Student: A phenylalanine at the end of a beta strand marks this site on the target, a type III secretion system chaperone from Pleionea sp. CnH1-48.

The target sequence is: MDLFEHFKSISLEFAERTKLSAFDFREREGFALSFEHIDINVGVRTERNELLAIAFINKFSDIDAEATYRKLLERNFLISDDISGAFGVTPGENIVTFSSKIELETAKAEDLYKLISLSCKTAFSWFKENTDEEVVEAVNIEADMPFGAMKI

The 70-residue minibinder starts as: MARVKKAKNYDPALAAMLPEEPADPEEVRRRVERQLRRGFAVLSFLKPEDGSPPEVYLVETIEEARELLQ

Predicted complex (target, then binder):
């Protein structure tokens, strides 16, 4: 079986099952799901028998880089038993990624759906945690004013 | 110009994962163009500002990407 043709076949079935009809990538290397802030690339390395999903989650500043790297390393440790994938960063662009892969030759459309679903859930969870920083409500503003600073 | 193909249907479970905060339209277009140049067809899930259900677009050309969110 041609592994790239197998990838195309299960991707077309995935598209049909998720009602994303009219999806054709005969001249393509794969497909991407693009959400508002997050891209998830789906492709293959046929020479390695791999079906891959790579989520591109968020950009971070150089100021935040050291804290971000440590958090990513810690998160990789915490997920290592339950999730087959890893967080990382793009070379030279400061973009957080999550990469996961499954064996291509035995993959079915259901396995592709699960891979994409895992990538989405993991990526959006990270995005929400790291871009949904709360503005502390005004309820604490007067806590920064010592009582003696108030006028009568 | 109506070159961008809107999906007639989509799995609501995929769309329900969308972030709450909308992205800058130019950033979305730039990312989609980058994926097309890497050889990837793009399914773009976009949340309308008026709270309507998310829309899904099939983007296959740079020209289509540039018309996204216009």
């Amino acid at each position: 079986m041609d592994l790239f043709e197998h990838f195309k076949s299960i991707s077309l079935e995935f598209a049909e099952r998720t009602k994303l009809s009219a999806f054709d990538f005969r001249e393509r290397e794969g497909f991407a799901l693009s959400f508002e802030h997050i891209d998830i690339n789906v492709g293959v390395r046929t020479e390695r028998n791999e079906l891959l999903a790579i989520a591109f989650i968020n950009k971070f500043s150089d100021i935040d880089a050291e804290a971000t790297y440590r958090k990513l390393l810690e998160r990789n440790f915490l997920i290592s038993d339950d999730i087959s994938g890893a967080f990382g960063v793009t070379p030279g662009e400061n973009i957080v990624t999550f990469s996961s892969k499954i064996e291509l030759e035995t993959a079915k459309a259901e396995d592709l759906y699960k891979l994409i679903s895992l990538s989405c859930k993991t990526a959006f969870s990270w995005f929400k945690e790291n871009t949904d920083e709360e503005v502390v409500e005004a309820v604490n503003i007067e806590a920064d004013m010592p009582f003696g600073a108030m006028k009568i | 110009m109506a070159r961008v193909k809107k999906a007639k249907n989509y799995d609501p479970a995929l769309a329900a994962m969308l972030p709450e905060e909308p992205a800058d339209p130019e950033e979305v277009r730039r990312r989609v163009e980058r994926q097309l140049r890497r050889g990837f067809a793009v399914l773009s899930f976009l949340k309308p500002e008026d709270g309507s259900p998310p829309e899904v677009y099939l983007v296959e050309t740079i020209e289509e990407a540039r018309e996204l969110l216009q």

How do they meet?

Tutor: That residue is target F35. The binder's first strand pairs with the strand carrying it, while binder helices and loops touch the surrounding surface. None of these binders has been made or assayed, so every structure and outcome is computed. Each step edits the working design, the best binder so far.

Student: Binder V28, in helix 2, grazes target E36, and loop residue G39 shares a backbone hydrogen bond with target E29. If we make V28T and G39D, do we lose affinity?

Tutor: Yes, predicted affinity falls sharply, and no reliable binding pose emerges. The loop may need glycine's backbone freedom, but the two edits can't be separated.

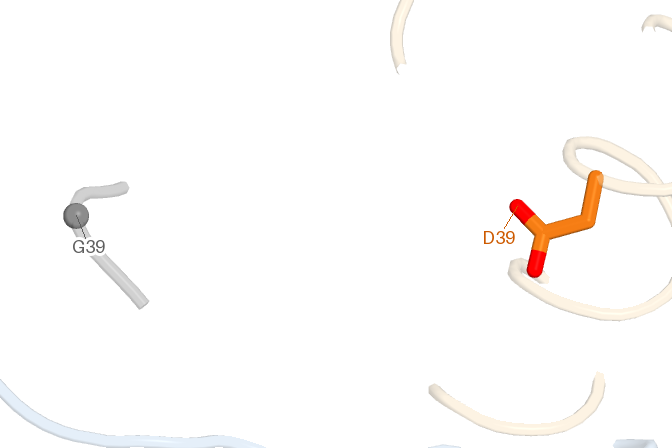
Binder G39D is overlaid on the earlier pose, old residue gray and new orange, with no target residue near enough to draw in blue. Each close-up shows one of several predicted models, with close polar atoms joined by dashes; the text goes by what most predictions agree on, which may be fewer bonds.

Student: Binder loop residue P22 brushes target E36 and H37, and strand residue L46 brushes that same E36. What happens to binding in the variant with P22N and L46A?

Tutor: It likely drops a long way, leaving the complex uncertain. Such faint contacts don't explain that; perhaps one or both residues support the binder's own shape.

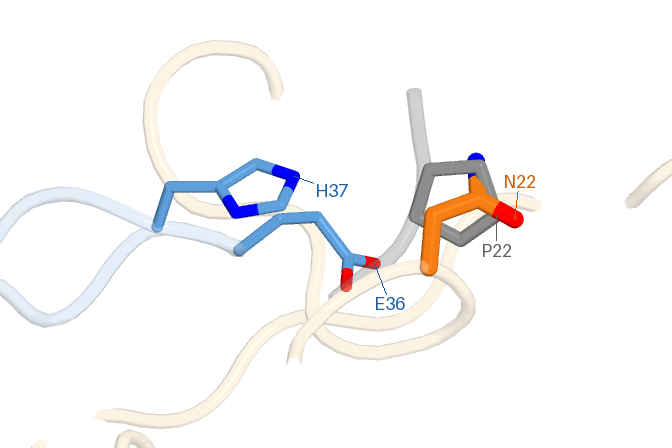
Binder P22N is overlaid on the earlier pose beside target E36 and H37.

Student: Binder L36, in helix 2, just reaches target R28. Is the binder worse after L36Q than the working design?

Tutor: Yes, it is predicted to bind far worse, with no dependable pose. The interface offers little explanation, though leucine might help the binder's internal packing.

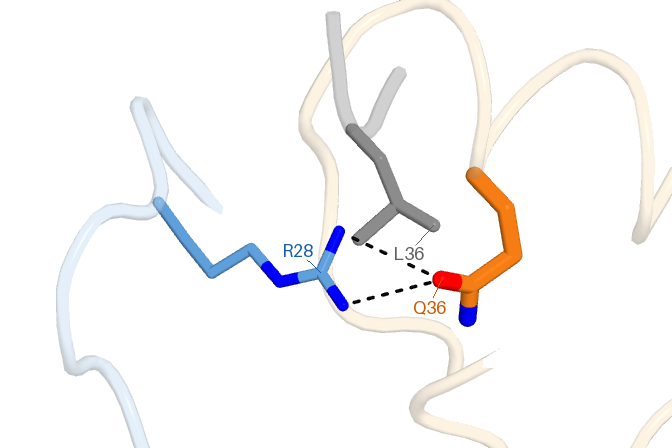
Binder L36Q appears with target R28.

Student: Binder loop residue D11 rests on target T18 and hydrogen-bonds to its backbone and to target Y113. In another loop, K47's backbone bonds to target E36. Do D11T and K47R cost affinity?

Tutor: Yes, the expected loss is large, and the binder can't be placed with confidence. Threonine may fail to replace aspartate as a hydrogen-bond acceptor, but either edit could be responsible.

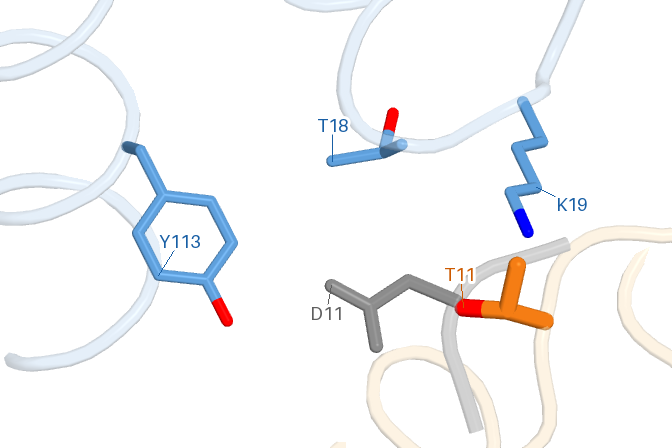
Binder D11T is overlaid on the earlier pose near target T18, K19 and Y113.

Student: Binder loop residue P19 lies against target H37 and F124. What happens with P19S plus K47G, at the residue bonded to target E36?

Tutor: Binding likely falls steeply, with no convincing complex. Removing proline and adding glycine could both loosen the loops.

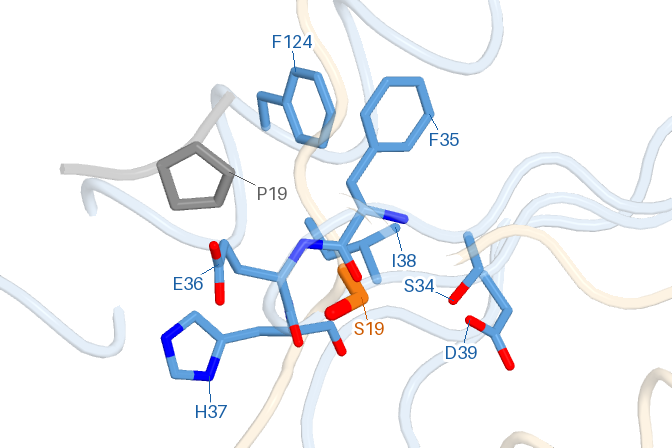
Binder P19S is overlaid on the earlier pose near target F35, H37, I38 and F124.

Student: Binder strand residue L43 touches target L20, F23 and L33 and pairs with the backbone of A32 and S34. Binder loop residue E60 bonds through its backbone to target R28. Is binding worse after L43D and E60T?

Tutor: Yes, far worse in the prediction, which settles on no trustworthy pose. Burying a charge among hydrophobic side chains is the probable cost, although L43D isn't isolated.

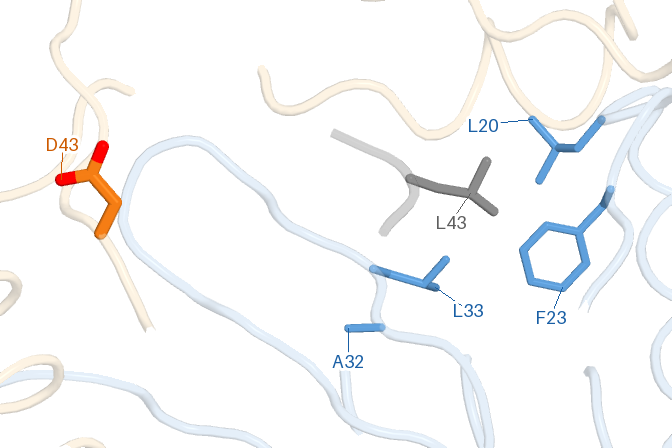
Binder L43D is overlaid on the earlier pose among target L20, F23, A32 and L33.

Student: If we make K47G alone, where the binder backbone meets target E36, do we lose affinity?

Tutor: Yes, predicted affinity plunges and the pose is uncertain. Glycine can still form backbone bonds, so added flexibility or loss of lysine's side chain may be the cause. This edit could also account for the earlier result with P19S.

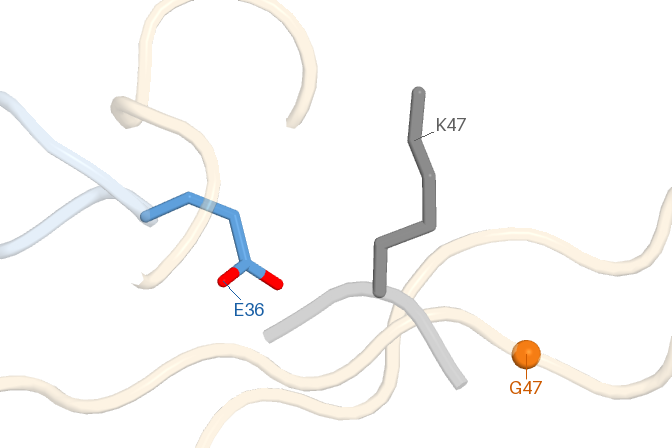
Binder K47G is overlaid on the earlier pose beside target E36.

Student: Binder strand residue V42 lightly touches target A32 and S34. What happens to binding in the V42L variant?

Tutor: It likely goes far down, without a credible pose. Valine's beta-branched shape favors strands, and the longer leucine may fit poorly here.

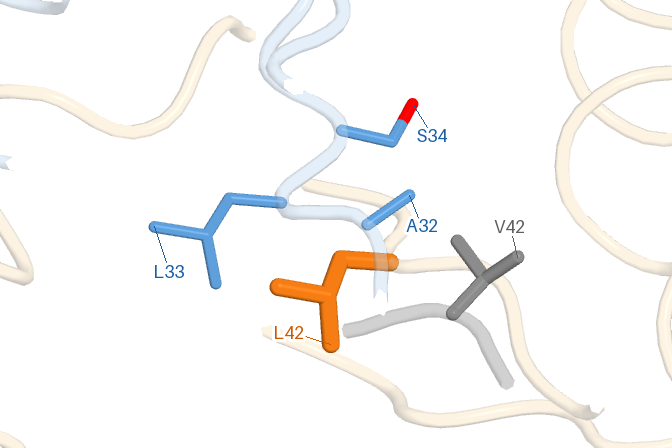
Binder V42L is overlaid on the earlier pose along target A32, L33 and S34.

Student: S44, on the same binder strand, hardly touches target S34. Is the binder worse after S44H?

Tutor: No, it is predicted to bind better, so S44H enters the working design. Histidine lies against target S34 and hydrogen-bonds to its side chain and backbone. That probably reinforces the strand pairing, even though binder K47 loses its bond to target E36.

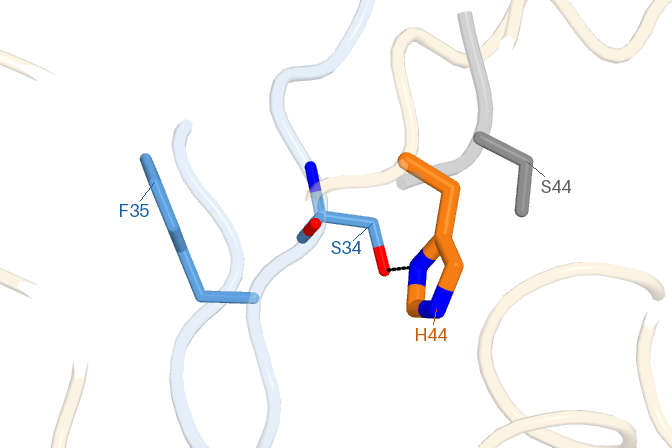
Binder S44H appears with target S34 and F35.

Student: Binder M17, in helix 1, sits against target C120, K121 and F124. If we make M17F, do we lose affinity?

Tutor: Yes, computed affinity falls, so methionine stays. The ring touches the same residues, and binder P19 gains contact with target E36, so the contacts don't explain the loss.

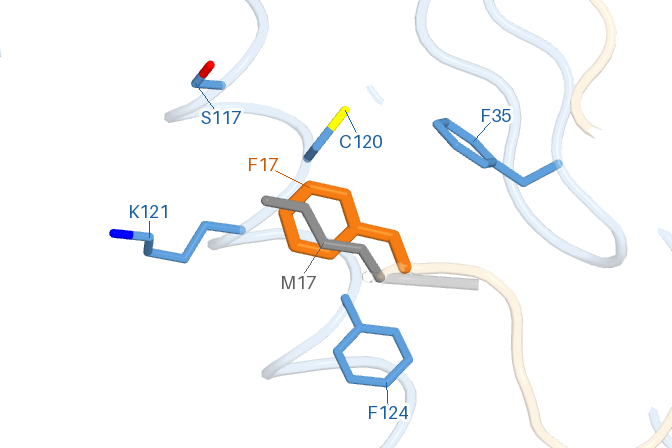
Binder M17F appears with target F35, C120, K121 and F124.

Student: Binder strand residue F40 covers target E29, G30, F31 and N41. What happens to binding with F40R?

Tutor: It likely stays put, and the edit isn't kept. Arginine still meets target G30, F31 and N41 and adds a backbone bond to target R28. Its long side chain may replace much of the ring's packing in this setting.

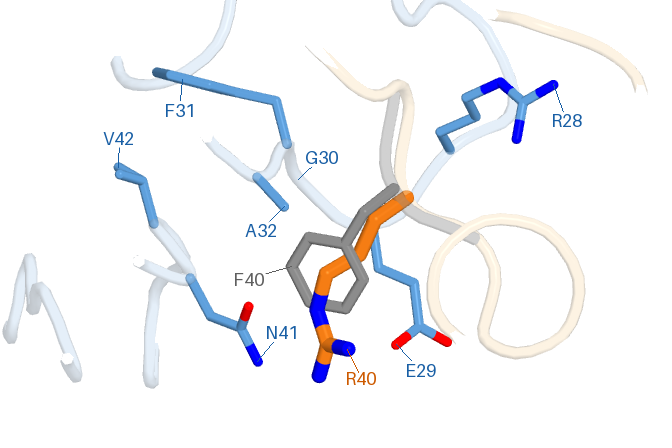
Binder F40R appears with target R28, G30, F31 and N41.

Student: Is the binder worse after G39H, at the loop glycine bonded to target E29's backbone?

Tutor: Yes, modelled binding is much worse, with no clear placement. Together with the G39D variant, this suggests the loop needs a conformation that side chains disfavor.

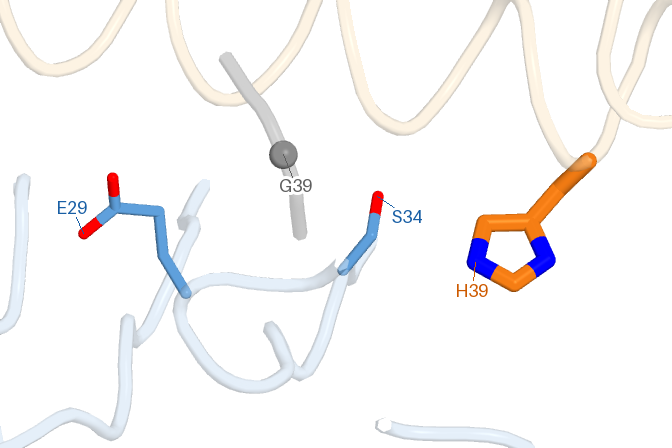
Binder G39H is overlaid on the earlier pose with target E29 and S34.

Student: Binder Q35, in helix 2, touches target A32 and hydrogen-bonds to target D39 and N41. Do we lose affinity with Q35N?

Tutor: No, we are predicted to gain it, and Q35N is carried forward. Of those contacts, asparagine keeps only the bond to target D39. Binder L36 gains a backbone bond to target R28, while binder R31 loses its salt bridge to target D39. The shorter amide may let the helix settle differently, but the contacts give no clear reason.

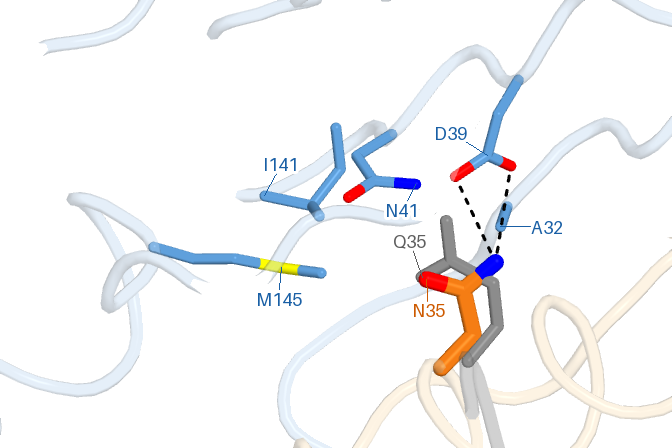
Binder Q35N appears with target A32, D39 and N41.

Student: Binder F40 now rests on target G30, F31 and F147. What happens with F40R in this background?

Tutor: Binding likely goes down, so phenylalanine remains. Arginine keeps those contacts, reaches target N41 and forms a salt bridge with target D144, but binder E21 comes near the like-charged target E133. That repulsion may contribute; arginine's effect seems to depend on its surroundings.

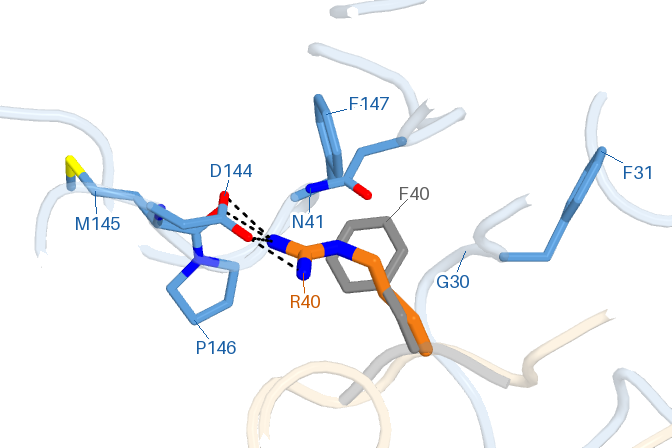
Binder F40R appears with target G30, F31, N41, D144 and F147.

Student: Binder M17 now touches only target F124, while L43 touches target F31 and L33 within the strand pairing. Is the binder worse after M17F and L43T?

Tutor: No, it is expected to bind better, and both edits are kept. Binder F17 reaches target F35, C120, K121 and F124. Binder T43 preserves the backbone pairing and meets target L20 and L33. The ring may fill the hydrophobic patch, while threonine is uncharged and suits strands. Since M17F alone hurts in an earlier background, neither edit gets individual credit.

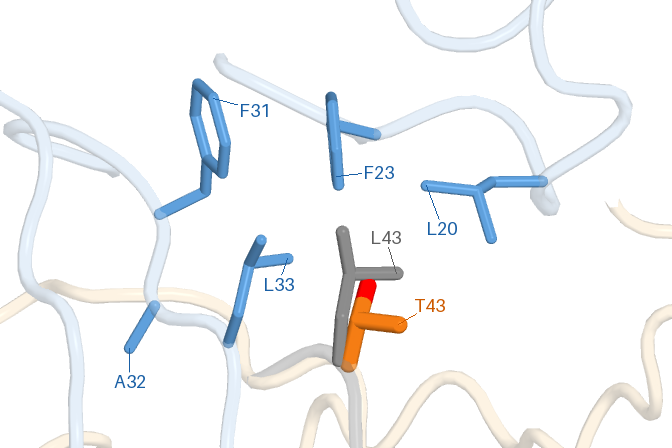
Binder L43T appears with target L20, F23, F31 and L33.

Student: Binder loop residue E21 bonds through its backbone to target H37, and strand residue A41 pairs with target G30 and A32. If we make E21Q and A41V, do we lose affinity?

Tutor: No, predicted affinity rises, and both join the working design. Those bonds persist, valine adds packing against target F23 and F31, and binder K47 regains its bond to target E36. Valine may fill space beside the rings, and glutamine removes a charge near an acidic surface, but their contributions can't be separated.

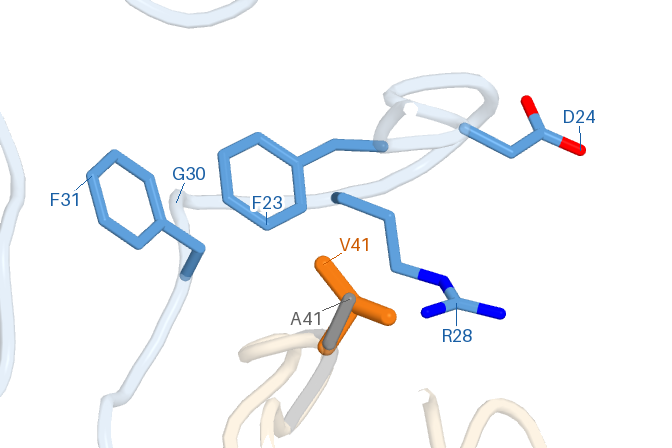
Binder A41V appears with target F23, G30 and F31.

Student: In binder helix 1, A16 skims target F124, and F17 contacts target F35, C120, K121 and F124. What happens with A16Y and F17L?

Tutor: Binding likely drops greatly, so neither is kept. Tyrosine lies against target K121, but leucine reaches only target F124. The smaller side chain may leave the patch underfilled, or the bulky tyrosine may displace the helix.

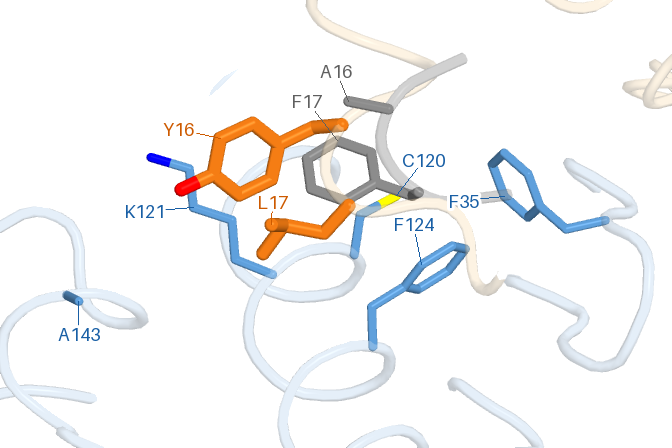
Binder F17L and A16Y appear with target F35, C120, K121 and F124.

Student: Which design comes out best overall?

Tutor: The one carrying M17F, E21Q, Q35N, A41V, L43T and S44H. It is predicted to bind far better than the start, with a confidently modelled interface.

Its sequence is: MARVKKAKNYDPALAAFLPEQPADPEEVRRRVERNLRRGFVVTHFLKPEDGSPPEVYLVETIEEARELLQ

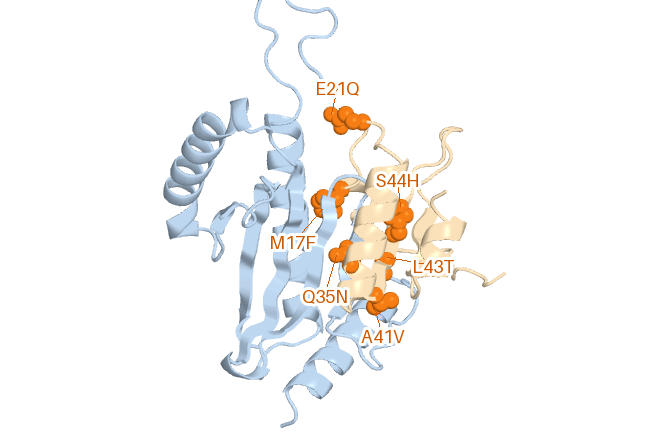
The final complex shows the target in pale blue and the binder in pale orange, with changed side chains as orange spheres.

Student: What does this target want from a binder?

Tutor: The predictions favor a binder strand paired with the target backbone from G30 to S34. Along it they favor an aromatic F40, a compact hydrophobic V41 against target F23 and F31, an uncharged T43 beside target L20 and L33, and H44 hydrogen-bonding to target S34.

Around the strand, the favored design sets binder F17, accompanied by T43, against target F35 and F124, with binder P19 also on target F124. On helix 2, the short amide of N35 bonds to target D39 and N41, while binder R31 and R34 form salt bridges with target D39 and E93, respectively.

The predictions disfavor replacing binder G39, or placing glycine at 47, leucine at 42 or glutamine at 36. Paired edits also caution against a charge at 43 and against tyrosine at 16 with leucine at 17. Even binder residues that scarcely reach the target deserve care, because they may hold the binding surface in shape.